# A nanobody against ribosome-binding factor A

The target, ribosome-binding factor A from Rhodovulum: MENIAKAIEEVVRDRFADVRIVRVDVEEGQDHDGDQVFFVRVVFDSEIKDLDAAKLSGITRHLRSRLFDLGDERFPYTRFISQADFEGEAA

The starting nanobody: QVQLVESGGGLVQAGGSLRLSCAASGYTSSILSMGWFRQAPGKEREGVAAMILNLDKTLYADSVKGRFTISRDKGKNTVYLQMDSLKPEDTATYYCAAMFDVDFFSEPKHWGQGTQVTVSS

Co-folded model of the target and the binder:
Amino acid sequence: MENIAKAIEEVVRDRFADVRIVRVDVEEGQDHDGDQVFFVRVVFDSEIKDLDAAKLSGITRHLRSRLFDLGDERFPYTRFISQADFEGEAA
Amino acid sequence: QVQLVESGGGLVQAGGSLRLSCAASGYTSSILSMGWFRQAPGKEREGVAAMILNLDKTLYADSVKGRFTISRDKGKNTVYLQMDSLKPEDTATYYCAAMFDVDFFSEPKHWGQGTQVTVSS
Repeated sequence: MENIAKAIEEVVRDRFADVRIVRVDVEEGQDHDGDQVFFVRVVFDSEIKDLDAAKLSGITRHLRSRLFDLGDERFPYTRFISQADFEGEAA
Repeated sequence: QVQLVESGGGLVQAGGSLRLSCAASGYTSSILSMGWFRQAPGKEREGVAAMILNLDKTLYADSVKGRFTISRDKGKNTVYLQMDSLKPEDTATYYCAAMFDVDFFSEPKHWGQGTQVTVSS
């Protein structure tokens, strides 16, 4: 798990090198079909305009490719949330 | 269970406009992105436009940039596709889709039944 979480974080940080990524949280779980998956939460501390929509739309492909190289077929459901919104949810 | 209901399709002359809407209901709290695919007869389904809801980020296929605009009602899971300057090649069945992932164009799991858009020359 820790190797997988680090690999996911590396893919995210590499693709969004121009964005301040505060943290990348990875949890194991099941989706609505009962399949084993990852839930990935990317917390960023930059303006939303700095997130390139094309890079957002391709992130799952890059994550799946890296996971496949590690022998993992679990789908990485990924969301991005600003640090301000993340702290507001916690409050 | 997510349910998606499209409306607004129809027949229009080239150069005309249509506005599609898609309302999501049911298990909507986990929807992260919504948008539109289209499929013309004999062609593969292709992505048209998407919105990442919590970020209000939009994404368009190159073939529709500057002509189509995706929007939504704030606080609701309803998205709209304003289609201007329509061309005969825009003729297709348009499907609303929703994802529990930021990457709308990967493999959407929740689809509407589709609404037909026909653009005559």

The site spans target strands carrying D31, D35 and Y77 to F80, and a helix-and-loop stretch from K49 to R64. The binder meets it mainly through CDR2 and CDR3. Numbering is sequential along each chain, following no antibody scheme.

Every effect described rests on an assessment of a modelled interface, so structures and outcomes alike are computed, not measured. Each variant is built from and compared with the reference, the best design so far. Swaps are always in the binder.

## P108→R

Binder P108, in CDR3, has no steady target contact. With arginine, predicted affinity rises sharply, and this variant becomes the reference. R108 forms salt bridges with target D31 and D35, lies against F75 and hydrogen-bonds to Y77. A long, positive side chain probably suits this patch of acids and aromatic rings.

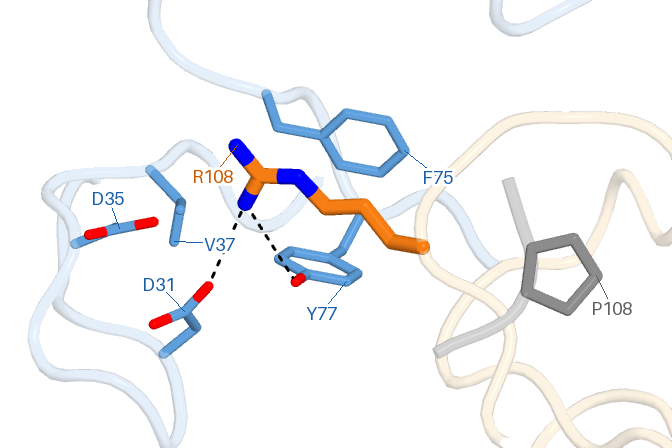
P108→R near target D31, D35, F75 and Y77, with the old side chain gray, the new one orange and the target blue. In every panel, a dashed line is a polar contact in that particular model; only those that persist from model to model count as bonds in the text.

## L32→Y/L59→Y/F105→S

Binder L32 in CDR1 rests on target R79, binder L59 in CDR2 meets target A53, and binder F105 grazes target S57. The variant ranks far lower and is dropped. No reliable pose emerges, so crowding by either tyrosine is only a guess.

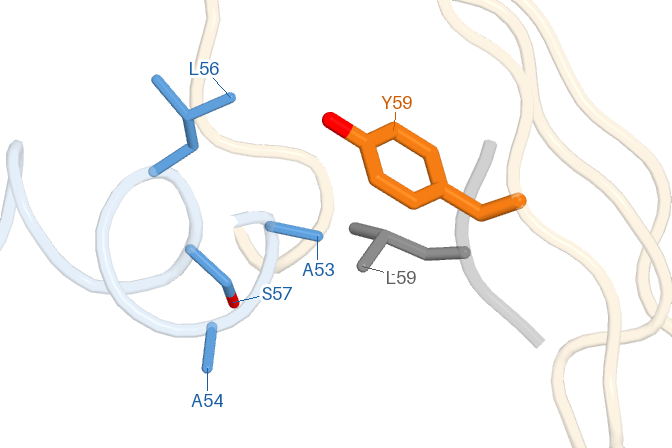
L59→Y near target A53, A54, L56 and S57.

## K57→F/V102→L

Binder K57 pairs with target D50, hydrogen-bonds to L51's backbone and touches L51 and A53. Binder V102 sits against target L56, T78 and F80, bonding backbone to backbone with T78. Predicted binding is greatly reduced, with no dependable pose. Losing lysine's polar contacts or enlarging valine could each be responsible.

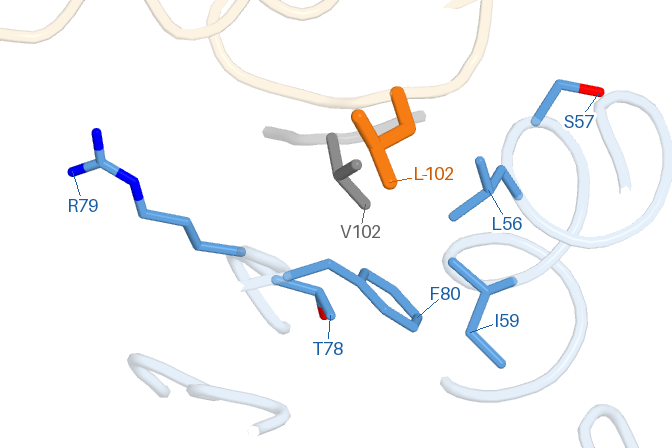
V102→L among target L56, T78 and F80.

## N54→R/L59→F/R108→M

Binder N54 hydrogen-bonds to target F80's backbone, binder L59 touches target A53, and binder R108 bridges the two target aspartates. The calculation strongly disfavors this variant and cannot place it confidently. Methionine cannot form salt bridges, a plausible cost, but the other swaps may contribute.

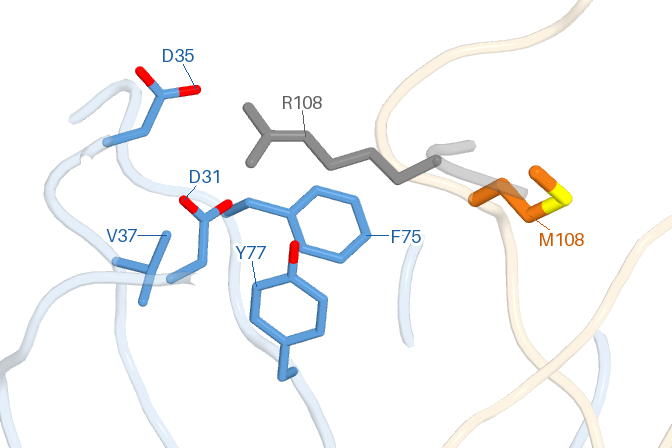
R108→M near target D31, D35, F75 and Y77.

## K57→R/F100→L/F105→V

Binder K57 pairs with target D50, binder F100 lies against target H32 and Y77, and binder F105 skims target S57. Predicted affinity falls steeply, and the pose is uncertain. Removing two rings may weaken packing or alter CDR3's shape, though no swap is isolated.

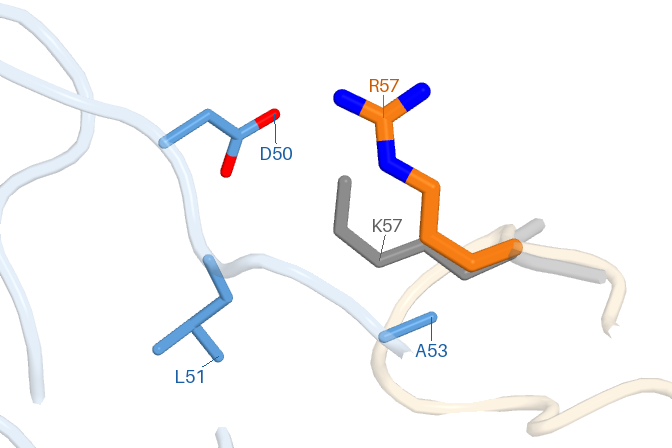
K57→R near target D50, L51 and A53, with the variant overlaid on the reference pose.

## R108→K

Binder R108 engages target D31, D35, F75 and Y77. With lysine, predicted binding is essentially unchanged, and the reference keeps arginine. K108 retains both salt bridges and touches both rings but lacks the hydrogen bond to Y77. Positive charge on a long side chain seems to matter more than that bond.

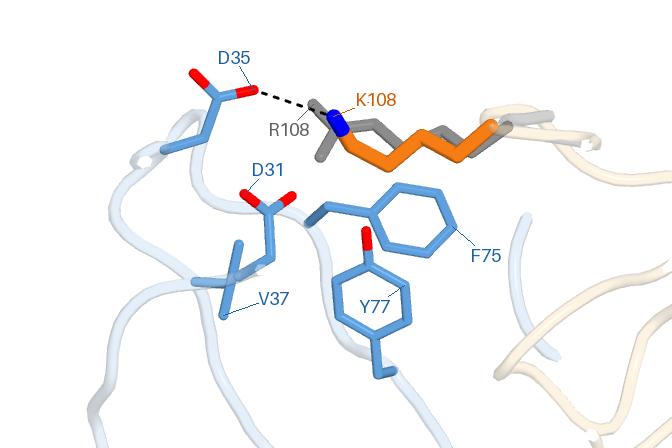
R108→K near target D31, D35, F75 and Y77.

## N54→P/D103→L/S106→A

Binder N54 bonds to target F80, binder D103 to the backbone of target G58, I59 and T60, and binder S106 touches target T60. This is a much poorer predicted binder, without a trustworthy pose. All three swaps remove polar groups. Leucine's side chain cannot accept backbone hydrogen bonds as aspartate's can, which may explain part of the loss.

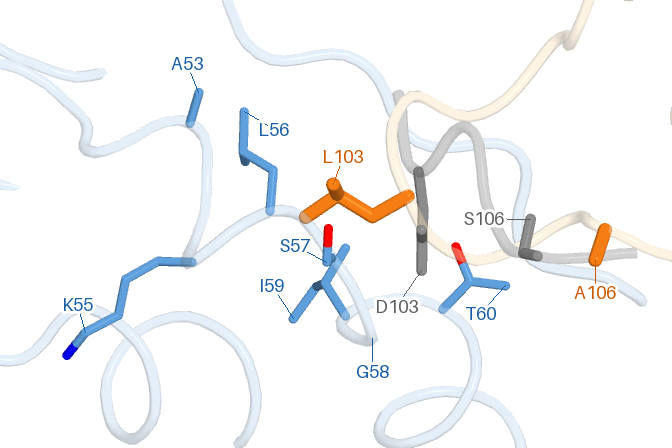
D103→L/S106→A near target S57, G58, I59 and T60, with the variant overlaid on the reference pose.

## V102→F

Binder V102 nestles among target L56, T78 and F80. Phenylalanine ranks far lower and yields no convincing pose. Since it is also hydrophobic, size is the likely problem: the ring may not fit while the backbone stays bonded to target T78. The earlier leucine result is consistent with a tight space.

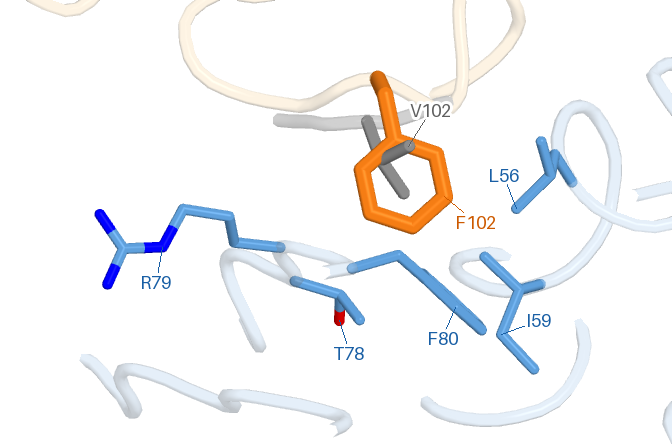
V102→F among target L56, I59, T78 and F80.

## K57→R

Binder K57 contacts target D50, L51 and A53. With arginine as the only swap, predicted affinity falls. R57 bonds to the backbone of target I48 and L51 and touches I48 and K49, but loses the D50 salt bridge. Binder D103 also loses its bond to target G58. The bulkier tip apparently sits differently despite carrying the same charge.

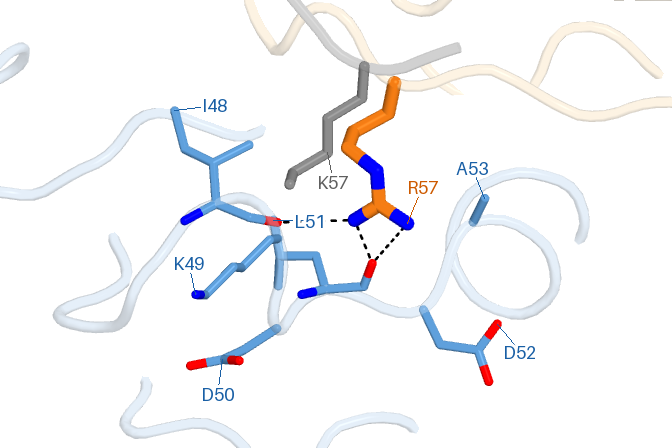
K57→R near target I48, K49, D50 and L51.

## K57→V/H110→S

Binder K57 reaches target D50 and L51, while binder H110 leans on target H32. Predicted binding is reduced. V57 touches only target A53, S110 has no steady partner, and binder D101 loses its hydrogen bonds to target T60 and T78. Both replacements seem too short to maintain the old contacts.

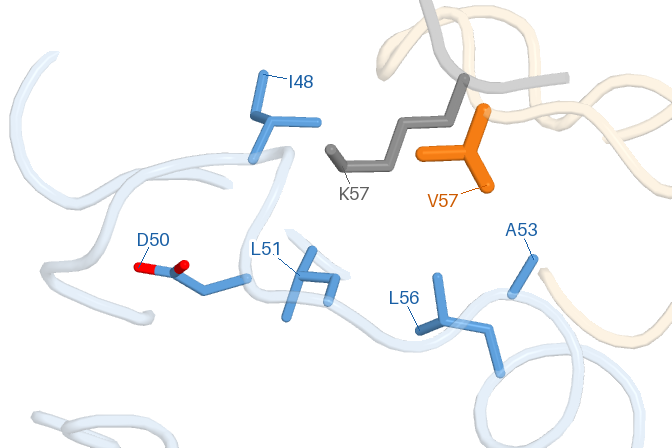
K57→V near target D50, L51 and A53.

## D101→E/E107→D

Binder D101 hydrogen-bonds to target T60 and the T78 backbone, lying against F75 and Y77. Binder E107 pairs with target R64. The calculation disfavors the variant. D107 keeps its salt bridge and E101 still bonds to T60, but the bond to T78 disappears, as do those to target D50 and G58 elsewhere. Glutamate may be too long here, although either swap could shift the loop.

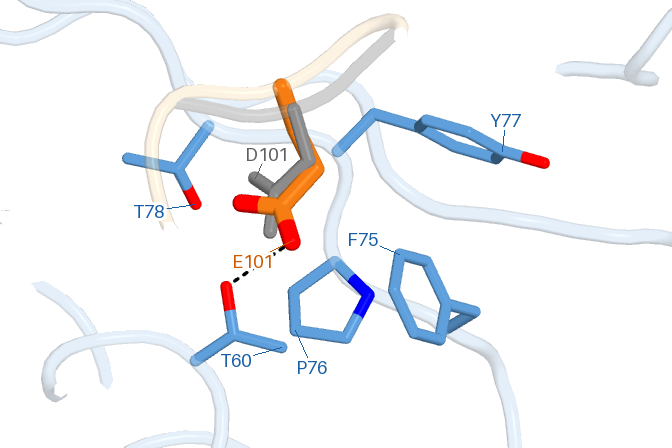
D101→E near target T60, F75, Y77 and T78.

## L59→V

Binder L59 rests against target A53. The valine variant ranks lower. V59 still touches A53, while binder Q1 replaces H110 against target H32. These contacts do not clearly explain the drop.

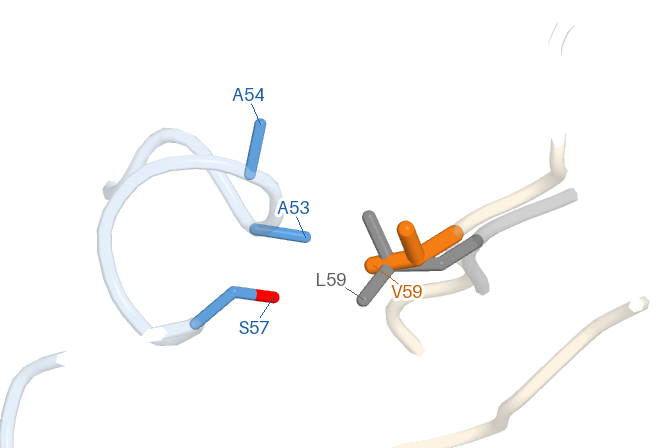
L59→V near target A53, A54 and S57.

## N54→F/D101→Y

Binder N54 bonds to target F80, and binder D101 to target T60 and T78. Predicted affinity falls a long way, and no pose is credible. Both swaps put large rings where short polar groups made hydrogen bonds, so either could disrupt the fit.

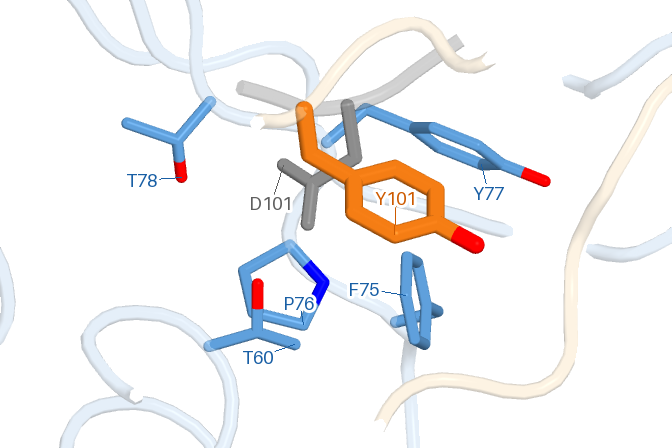
D101→Y near target T60, F75, Y77 and T78.

## L32→Q/T58→P/R108→Y

Binder L32 touches target R79, binder T58 brushes target A53, and binder R108 pairs with target D31 and D35. The variant ranks much lower. It adopts a different pose, where Q32 and Y108 lack steady contacts and P58 only grazes target I48 and K49. Losing the charged anchor may contribute, as may proline's constraint on CDR2.

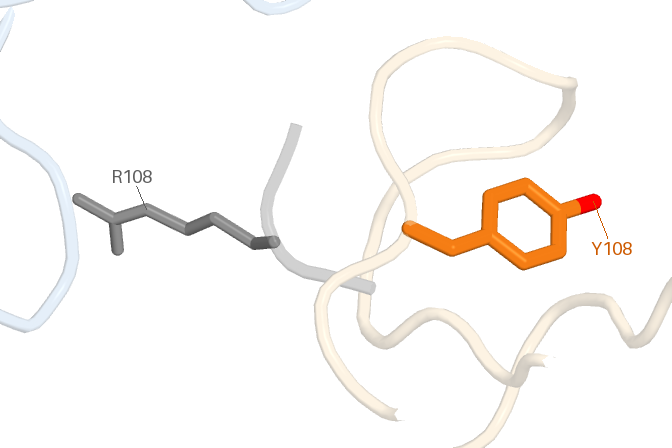
R108→Y with the two designs superimposed and no target residue close enough to draw.

## I31→L/K57→L/R108→F

Binder I31 has no steady contact, while binder K57 and R108 both form salt bridges with target aspartates. Predicted binding is heavily reduced. The pose changes: L57 meets target I48, and L31 and F108 find no lasting partner. Hydrophobic side chains probably substitute poorly for the two charges.

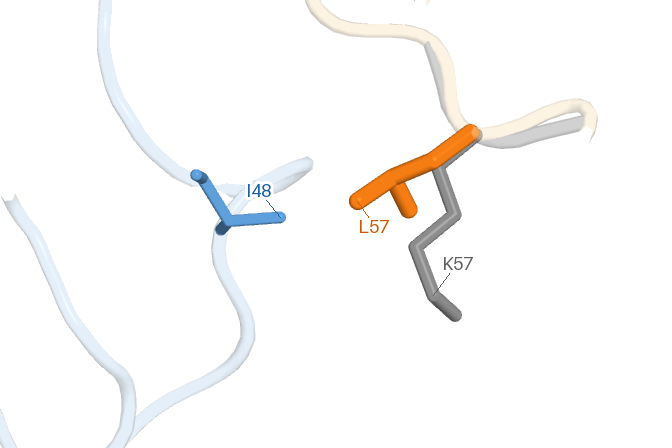
K57→L near target I48, with the two designs superimposed.

## S30→G/D101→N

Binder S30, in CDR1, has no steady contact, and binder D101 bonds to target T60 and T78. Predicted affinity rises, and both swaps enter the reference. N101 keeps both hydrogen bonds, while G30 remains without a partner. Binder L55 gains packing with target I48 and L51, but binder K57 loses its salt bridge to target D50, which therefore appears dispensable. A neutral amide may suit the aromatic surroundings better than a charge, though glycine could also help by changing CDR1's shape.

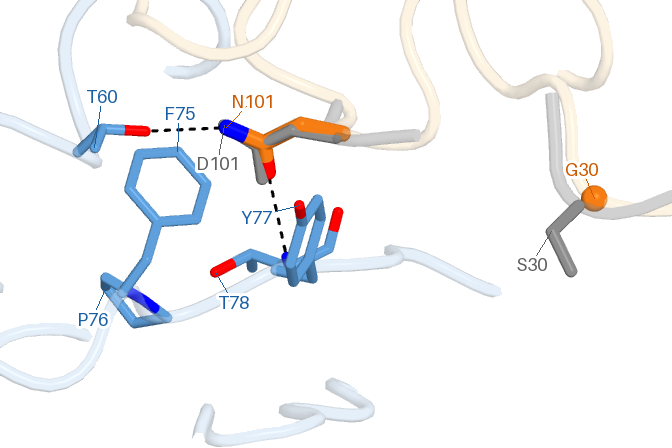
S30→G/D101→N, with target T60, F75, Y77 and T78 drawn.

## S29→D/F104→P/F105→M

Binder S29 has no steady contact. In CDR3, F104 grazes target S57 and F105 rests against it. The variant is a better predicted binder, and all three swaps are carried forward. P104 now presses against target S57, M105 only skims it, and D29 has no steady partner. Binder D103 regains its bond to target G58 and touches I59. Proline may hold this turn in a suitable shape, but its contribution is not isolated.

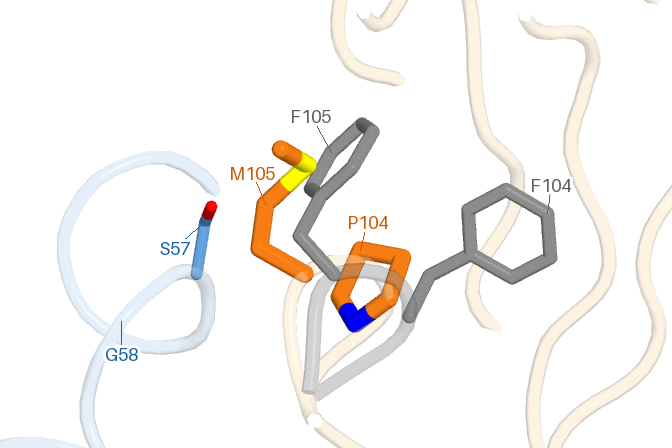
F104→P/F105→M near target S57 and G58.

## L32→Y

Binder L32 lies against target R79. With tyrosine, the design ranks lower, so leucine stays. Y32 still touches R79 and adds a hydrogen bond to target F80's backbone. The contacts leave the decline unexplained, and show that an extra bond need not improve predicted affinity.

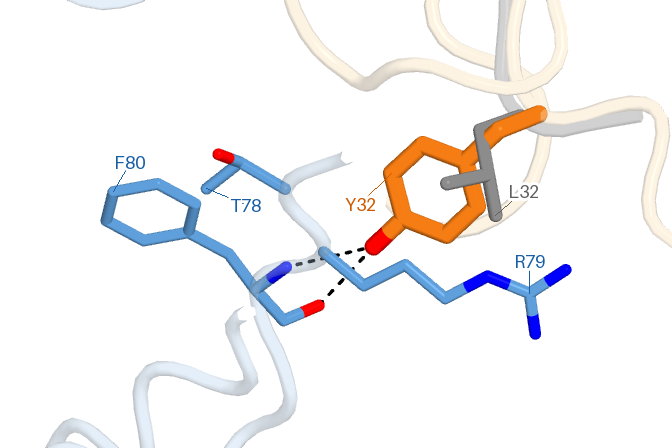
L32→Y near target T78, R79 and F80.

## The resulting design

The best design carries S29→D/S30→G/D101→N/F104→P/F105→M/P108→R. It ranks far above the start, and its modelled interface is confident.

Its sequence: QVQLVESGGGLVQAGGSLRLSCAASGYTDGILSMGWFRQAPGKEREGVAAMILNLDKTLYADSVKGRFTISRDKGKNTVYLQMDSLKPEDTATYYCAAMFNVDPMSERKHWGQGTQVTVSS

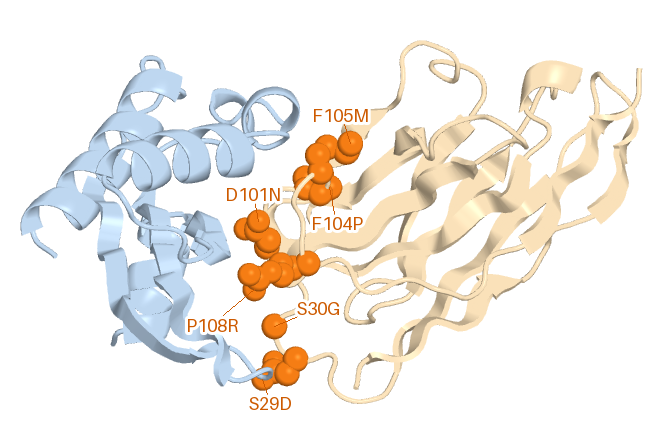
The final complex, with the target pale blue, the binder pale orange and side chains that differ from the start as orange spheres.

## What this target wants

The predictions favor an interface carried by CDR3. The clearest preference is for arginine or lysine at binder position 108, facing target D31 and D35. Position 102 suits a compact hydrophobic residue such as valine against target T78 and F80. Short polar residues flank it: binder N101 bonds to target T60 and T78, and binder D103 to the backbone of target G58 to T60. Binder E107 pairs with target R64. Binder G30, D29, P104 and M105 have support only in combination.

Outside CDR3, the calculation prefers lysine to arginine at binder 57, leucine to valine at 59, and leucine to tyrosine at 32, while binder N54 bonds to target F80. It argues against a ring at 102 and, from combined swaps only, against removing the charge at 108 or replacing the short polar residues at 54, 101 and 103 with bulky ones.